# Reshaping a helical minibinder for SsrA-binding protein

The binder covered a stretch of bacterial SsrA-binding protein where strands bearing aromatic and aliphatic side chains meet loops and a lysine- and arginine-rich helix. The starting design, 94 residues long, lay against this surface with its first, third and fourth helices.

Target sequence: MIEEGTVIAKNKKAAYQYFLEDKWIAGIQLTGTEIKSIRNHKARITEAYCNFIKGELHVLNMYIEPYSHGGYANHEPTRVRKLLLTANELGKIKRKLRDVGNTCIPLTLFISKSGFAKLEIALATGKKLQDKREDLKKKEAKRQIDRSRSDRYE

Starting binder: WEEDFGAEYVDDLFEFIRLMVETYAEVIGEGAEEFREELIRLLKENPTFRRKFKGLFKVFLYLKKQGEVTPQLLRALLIQVMVLMNEAQEEEAQ

The two are predicted to dock like this:
């Protein structure tokens, strides 16, 4: 998994904010200045999420600090970045994201033993969205019970 | 608003807010107006929330330019907005 790699960034609040399910390891399509900044631990993933764009999975709002020696060739810090996964993995994630309460979020950005930046991602359900949907279901069920009681006494 | 998001983007900002409220109504239903009111309050009163929301707004603008604002994207953005709102509310309560 990531035992032999160097951890660059974690979303430490993920389990507090989300119910987490399946996880995958994805490659990231990066520019030369981006990989240099990542190796300097100048990246944040706490506000990032993953979504399909034109059939491919991307990580959105992942911040990689401009490289200090990058000049004009430097990257946009929150550039939309393509994630690299197998077709089977992408198919499973796409099916799971059909559920309106599901999203995909990065958990860990790390450098693998072979020196490539990798992103651990997870299928997730937002706890607050789930809470709101459950509250609505309870209110609808209560309204149906109350309506049935009223009809009996008419 | 104009100072924080740029005068040329104010119309897009209100579009994004409208889409978030509409998506909330579709996914959750009841409470969409309360959601709108709290979102506007946090944008006005919470600088940390405003900065983080601007990040989501920039993603929206980029993908709108690419013709990639889909229902699935809007649901993903809503989840992120709700996570940010809850985080801000908890910090204010401390």
């Amino acid at each position: 998994m990531i035992e032999e790699g160097t951890v660059i960034a974690k979303n430490k609040k993920a389990a507090y904010q989300y119910f987490l399910e399946d996880k995958w390891i994805a490659g990231i399509q990066l520019t030369g200045t981006e990989i240099k900044s990542i190796r300097n631990h100048k990246a944040r993933i706490t506000e990032a999420y993953c979504n399909f764009i034109k059939g491919e999975l991307h990580v959105l709002n992942m911040y990689i600090e401009p490289y200090s020696h990058g000049g004009y060739a430097n990257h946009e810090p929150t550039r939309v970045r393509k994630l690299l996964l197998t077709a089977n993995e992408l198919g499973k994630i796409k099916r799971k994201l059909r559920d309106v309460g599901n999203t995909c979020i990065p958990l860990t950005l790390f450098i693998s033993k072979s020196g490539f930046a990798k992103l651990e991602i997870a299928l997730a359900t937002g706890k607050k969205l789930q809470d709101k949907r459950e509250d609505l279901k309870k209110k609808e069920a209560k309204r149906q019970i109350d309506r049935s009681r009223s009809d009996r006494y008419e | 608003w104009e100072e924080d998001f740029g005068a040329e983007y104010v119309d897009d900002l209100f579009e994004f807010i409208r889409l978030m409220v509409e998506t909330y109504a579709e996914v959750i239903g009841e409470g969409a107006e309360e959601f709108r009111e709290e979102l506007i309050r946090l944008l006005k009163e919470n600088p940390t929330f405003r900065r983080k929301f601007k990040g989501l707004f920039k993603v929206f603008l980029y993908l709108k330019k690419q013709g990639e604002v889909t229902p699935q994207l809007l649901r993903a953005l809503l989840i992120q907005v709700m996570v940010l709102m809850n985080e801000a509310q908890e910090e204010e309560a401390q």

All structures and binding effects here were computed, not measured, and may be mistaken. Each step made replacements in the incumbent, the best design up to then, and was compared with it. Residues belong to the binder unless assigned to the target.

## Step 1: Val27Trp and Glu34Lys

Val27, in helix 1, lay against target Val100 and Leu129, and its backbone hydrogen-bonded to target Arg133. Glu34, in helix 2, had no lasting contact. Predicted binding surpassed that of the starting design, and this variant became the incumbent.

Trp27 gave up that hydrogen bond but spanned target Val100, Gly101 and Leu136, while the neighbouring backbone bonded to target Lys139 and Arg143. The broad indole plausibly helped, although Lys34, still off the interface, came with it.

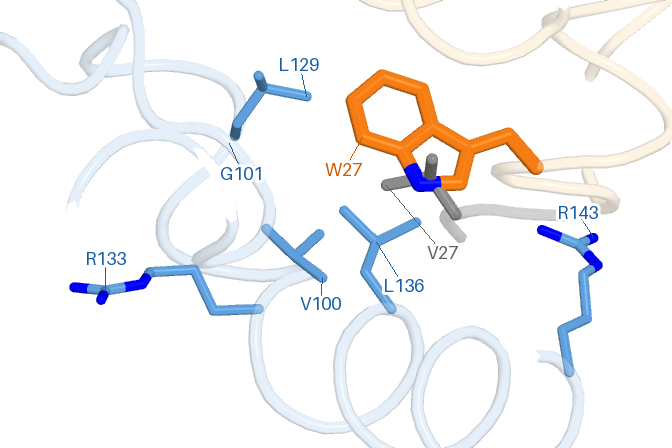
Val27Trp near target Val100, Gly101 and Leu136, with the old side chain gray, the new one orange and target residues blue. Throughout, dashed lines are the polar contacts of just the one model drawn; some don't hold up in repeat predictions, and the text doesn't count them.

## Step 2: Arg18Asn, Trp27Thr, Ile28Val and Asn86His

In helix 1, Arg18 made no persistent contact, Trp27 covered its nonpolar patch, and Ile28 touched target Lys132 and Lys139. Asn86, in helix 4, met target Lys128. The set was predicted to reduce affinity sharply.

Thr27 reached target Leu129 and Arg133 but left Val100, and Val28 kept only Lys132. His86 retained its partner and Asn18 found none. Shrinking adjacent hydrophobic side chains may have cost too much buried surface.

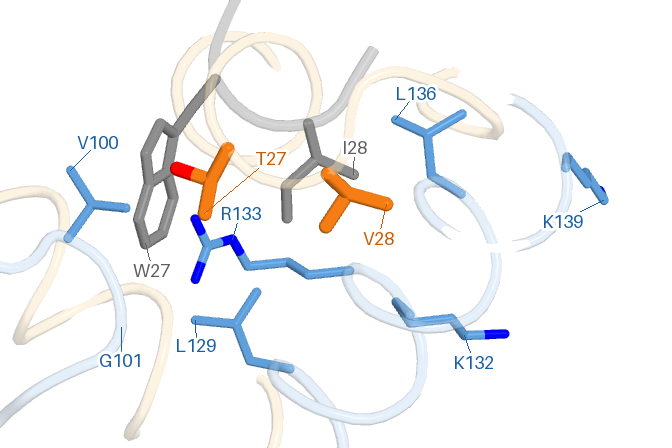
Trp27Thr and Ile28Val beside target Val100, Leu129 and Lys132.

## Step 3: Val59Leu and Glu91Asp

Val59, in helix 3, rested on target Leu60 and Asn61, and Glu91, in helix 4, formed a salt bridge with target Lys13. The pair brought a large predicted loss of affinity.

The binder could not be placed reliably, leaving no contacts to interpret. Leucine may have fitted poorly, or the shorter aspartate may have fallen short of the lysine.

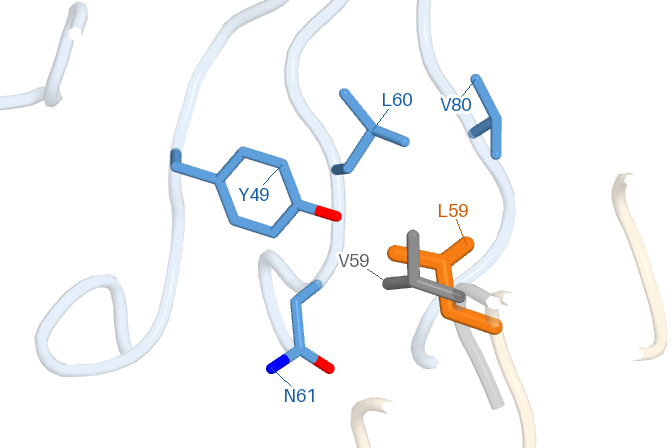
Val59Leu near target Tyr49, Leu60 and Asn61.

## Step 4: Leu77Phe and Gln80Met

In helix 4, Leu77 grazed target Tyr49, while Gln80 lay against that ring and hydrogen-bonded to target Tyr18 and Thr103. The computed outlook for binding was strongly negative.

Again no dependable pose emerged. Methionine cannot reproduce an amide's hydrogen bonds, and phenylalanine may have crowded the tyrosine.

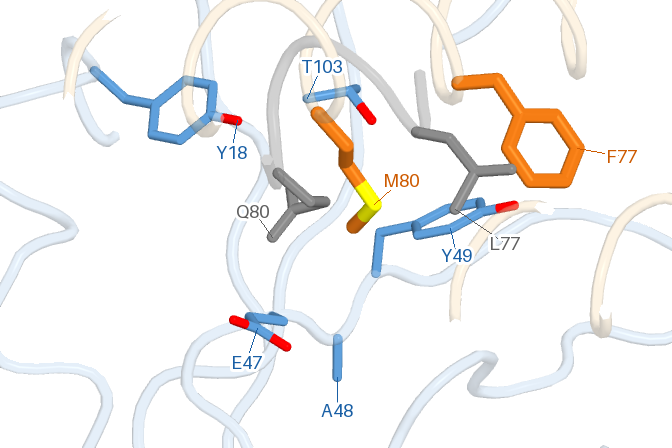
Leu77Phe and Gln80Met around target Tyr18, Tyr49 and Thr103.

## Step 5: Trp27Val and Gln66Glu

Trp27 contacted target Val100, Gly101 and Leu136, and Gln66, in helix 3, brushed target Lys54. These replacements were expected to make the binder less potent than the incumbent.

Val27 recovered its original contacts and Glu66 formed a salt bridge with target Lys54, but the backbone bonds to target Lys139 and Arg143 disappeared. Exposed salt bridges often contribute little, and this one apparently could not compensate.

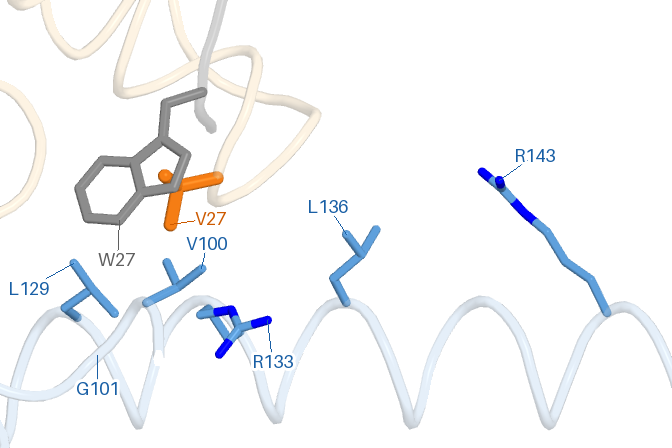
Trp27Val near target Val100, Leu129 and Arg133.

## Step 6: Glu30Ala and Val59Ile

Glu30, in the loop after helix 1, skimmed target Lys132, and Val59 sat against target Leu60 and Asn61. The variant was predicted to grip far more loosely than the incumbent.

Ala30 had no lasting partner, and Ile59 kept only target Leu60. Such modest contact changes hardly explained the drop, though enlarging residue 59 had now accompanied a setback twice.

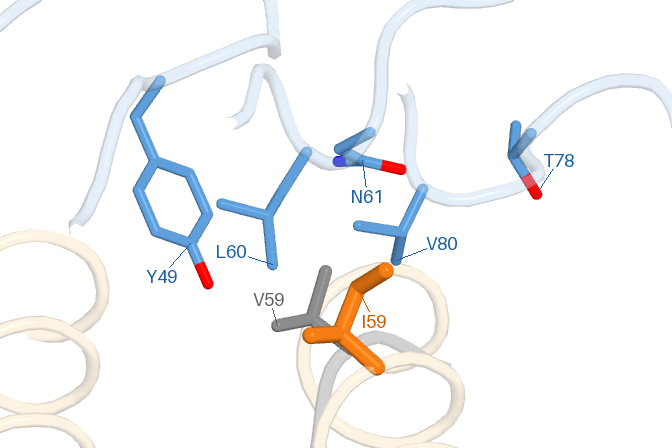
Val59Ile near target Leu60 and Asn61.

## Step 7: Lys58Arg and Arg75Phe

Lys58, in helix 3, lightly touched target Thr78. Arg75, in helix 4, paired with target Glu140 while lying near the like-charged target Arg143. Modelled binding trailed that of the incumbent by a wide margin.

Neither new side chain held a contact, and the binder shifted on the target. Position 75 may need a flexible, charged side chain more than a rigid ring.

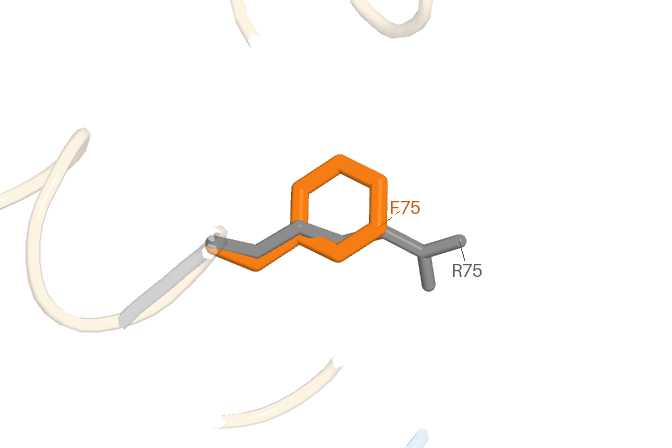
Arg75Phe, with the old binder laid onto the new pose and no target residue close enough to draw.

## Step 8: Glu26Val, Glu68Met, Asn86Ser and Glu87Pro

The backbone of Glu26, in helix 1, bonded to target Arg143, and loop residue Glu68 lay against target Lys54. Asn86 met target Lys128, and Glu87, also in helix 4, paired with target Lys13. The prediction marked this combination as severely affinity-reducing.

No trustworthy complex was obtained. Proline, which disrupts helical hydrogen bonding, was the obvious suspect, though removing three acids opposite a basic surface could also have mattered.

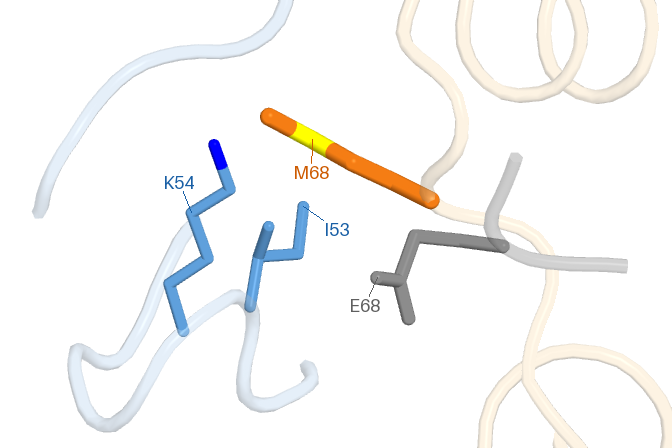
Glu68Met beside target Ile53 and Lys54.

## Step 9: Val10Ile and Leu73Gln

Val10, in helix 1, lay off the interface, and Leu73, in helix 4, leaned on target Asn51. The result was a predicted affinity gain, and both replacements were carried forward.

Gln73 hydrogen-bonded to target Asn51 and the backbone of target Phe52. Nearby, Gln72 also bonded to that asparagine, and Leu77 settled against target Tyr49. An amide probably suited these polar groups better than leucine, although Ile10, without touching the target, may have helped the fold.

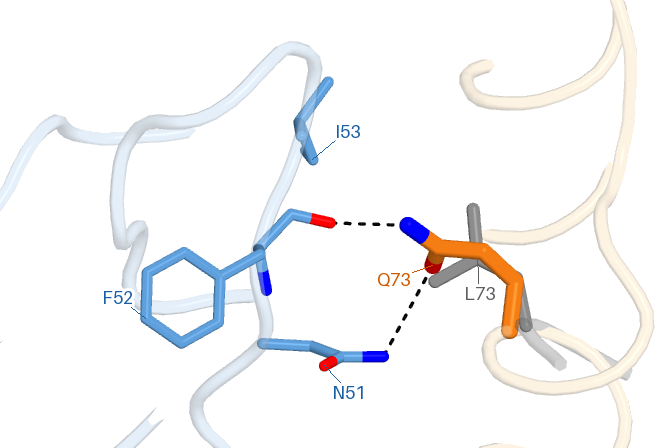
Leu73Gln beside target Asn51 and Phe52.

## Step 10: Val69Leu and Val83Ile

Loop residue Val69 had no regular partner, while Val83, in helix 4, touched target Gln17 and Tyr18. The predicted outlook was neutral, and the incumbent stayed.

Leu69 remained off the interface and Ile83 kept target Tyr18. Glu87 gained a hydrogen bond to target Gln17 as Gln80 lost its bond to Tyr18, so the changes may have cancelled.

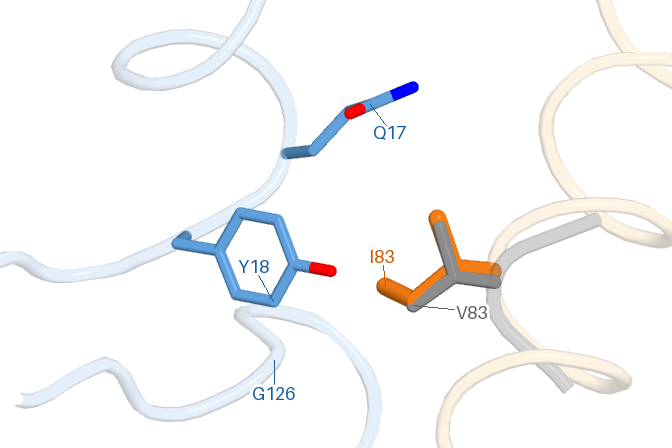
Val83Ile near target Gln17 and Tyr18.

## Step 11: Glu26Met and Glu87Met

Glu26 by now had no persistent contact, whereas Glu87 still paired with target Lys13. The variant was expected to be about as potent as the incumbent and was not kept.

Met26 found no partner, and Met87 lay against target Gln17. The salt bridge thus seemed dispensable, at least with another helix-friendly residue in its place.

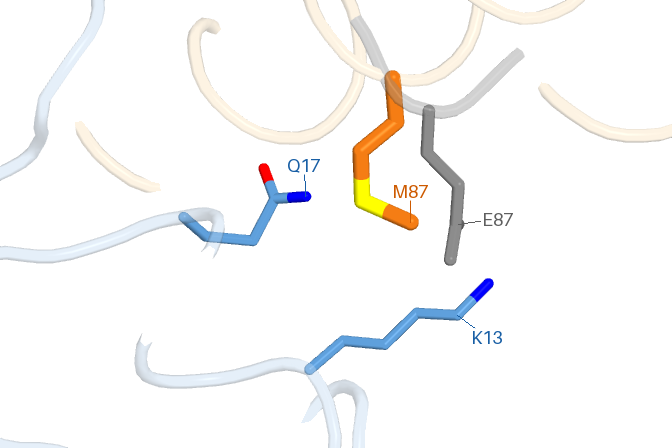
Glu87Met near target Lys13 and Gln17.

## Step 12: Glu2Leu, Trp27Val, Glu30Gly and Lys34Glu

Trp27 covered target Val100, Gly101, Leu129 and Leu136, while Glu2, near the amino terminus, Glu30 and Lys34 had no lasting contacts. The variant was predicted to grip more tightly and became the incumbent.

Val27 held target Val100 and Leu129 and regained the backbone bond to Arg133, and Gly30 grazed target Leu136. Leu2 and Glu34 stayed off the interface. Elsewhere, Ile28, Gln66 and Arg75 came against target Arg133, Ile53 and Val100, respectively. Glycine may have eased the loop into place, but no replacement could be credited alone. Given step 5, the merit of valine over tryptophan seemed to depend on context.

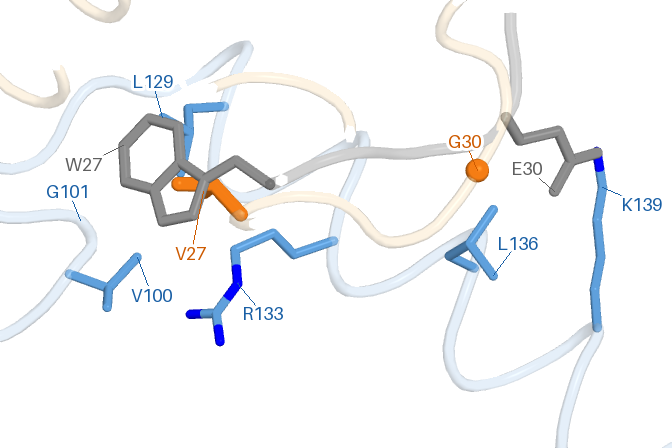
Trp27Val and Glu30Gly near target Val100, Leu129, Arg133 and Leu136.

## Step 13: Gly29Met and Leu63Phe

Loop residue Gly29 brushed target Leu136, and Leu63, in helix 3, rested on target Ile53. Predicted binding resembled that of the incumbent, which was retained.

Met29 remained marginal, while Phe63 reached target Leu60 as well as Ile53. This patch apparently had room for a ring without rewarding it.

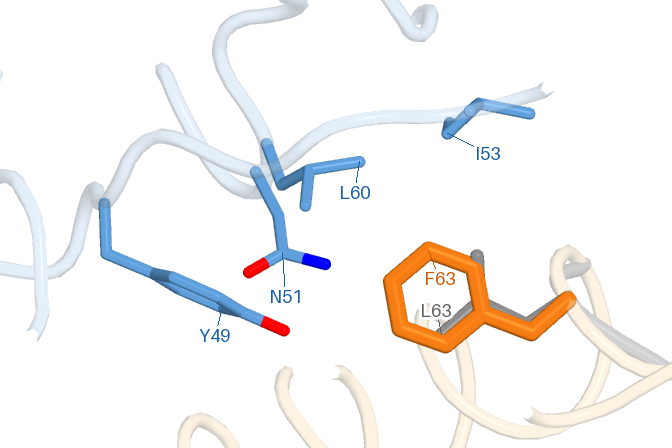
Leu63Phe near target Ile53 and Leu60.

## Step 14: Gln66Val, Arg75Tyr, Met82Phe and Val83Asp

Gln66 touched target Ile53. Along helix 4, Arg75 met target Val100, Met82 met target Lys128 and Leu129, and Val83 met target Gln17 and Tyr18. The set was computed to be strongly affinity-reducing.

The model gave no reliable placement. Burying aspartate against a tyrosine could have been costly, as could exchanging flexible side chains for rings at 75 and 82.

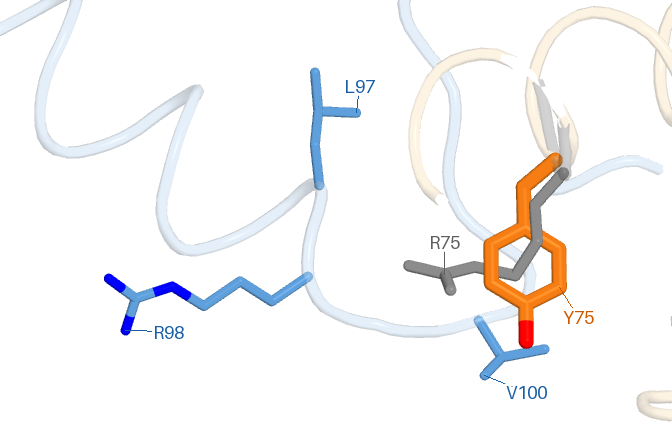
Arg75Tyr near target Leu97, Arg98 and Val100, with the variant laid onto the earlier design's pose.

## Step 15: Leu56Phe, Leu63Gly, Gln72Leu and Leu78Val

Leu56, in helix 3, skimmed target Tyr49 and Asn61, and Leu63 lay on target Ile53. In helix 4, Gln72 hydrogen-bonded to target Asn51 and Leu78 grazed target Leu129. Predicted affinity fell.

Phe56 engaged target Glu47 and Tyr49, and Leu72 reached target Leu97 while bonding to Asn51 through its backbone. Gly63 and Val78 lost touch, however. Glycine probably did the most harm, uncovering the target's isoleucine and loosening helix 3.

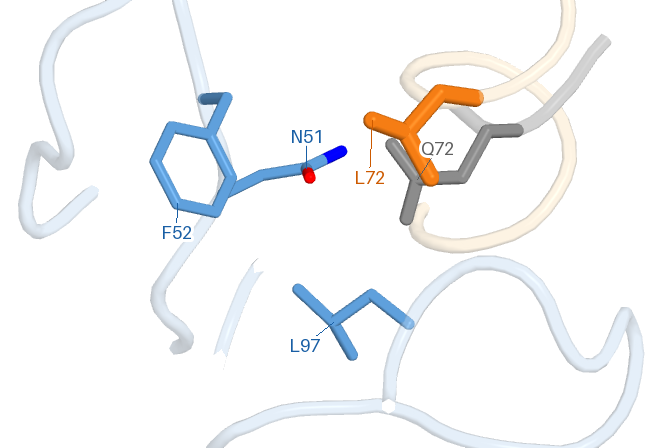
Gln72Leu near target Asn51 and Leu97.

## Step 16: Val59Leu and Met82His

Val59 lay against target Tyr49 and Leu60, and Met82 against target Lys128 and Leu129. The predicted binding outlook was negative, so the incumbent stood.

Both kept their partners and Leu59 added target Asn61, but Tyr62 and Leu77 lost target Ile53 and Tyr49, respectively. The longer leucine may have displaced its neighbours, or polar histidine may have suited the target's leucine poorly.

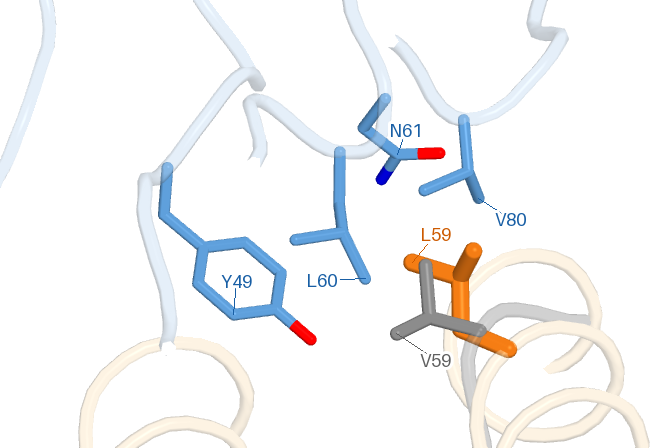
Val59Leu beside target Tyr49, Leu60 and Asn61.

## The final design

The best design came from step 12, with a confidently modelled interface and predicted binding far better than at the start. Because positions 27 and 34 had reverted, it differed only by Glu2Leu, Val10Ile, Glu30Gly and Leu73Gln.

Final binder: WLEDFGAEYIDDLFEFIRLMVETYAEVIGGGAEEFREELIRLLKENPTFRRKFKGLFKVFLYLKKQGEVTPQQLRALLIQVMVLMNEAQEEEAQ

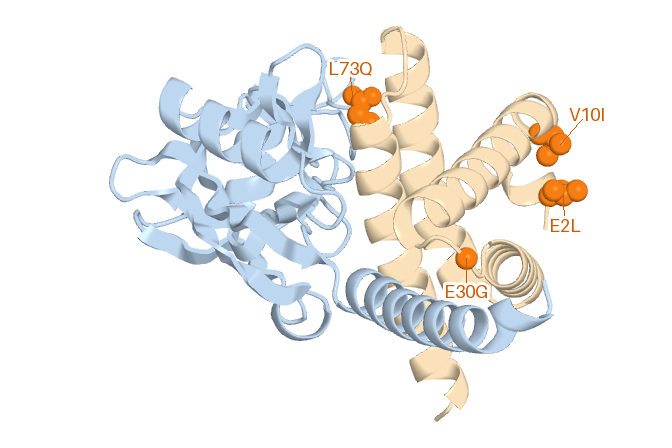
The final complex, target pale blue and binder pale orange, with side chains that differ from the start as orange spheres.

## What this target wants

Replacements always came in groups, so preferences at single positions remain inferences. The predictions favored nonpolar side chains over the target's hydrophobic patches: Val27, Ile28, Ile79 and Met82 around target Leu129, valine at 59 and Leu77 against target Tyr49, leucine or phenylalanine at 63 against target Ile53, and valine or isoleucine at 83 against target Tyr18. Tryptophan also served at 27, depending on context.

Opposite polar groups they favored amides: Gln72 at target Asn51, Gln73 at the backbone of target Phe52, Gln80 at target Tyr18 and Asn86 at target Lys128. Glycine suited the loop at 30, and the salt bridge from Glu87 appeared optional.

The predictions disfavored variants with larger side chains at 59, rings at 75, 77 or 82, methionine at 80, aspartate at 83, or glycine at 63 and proline at 87 within the binding helices.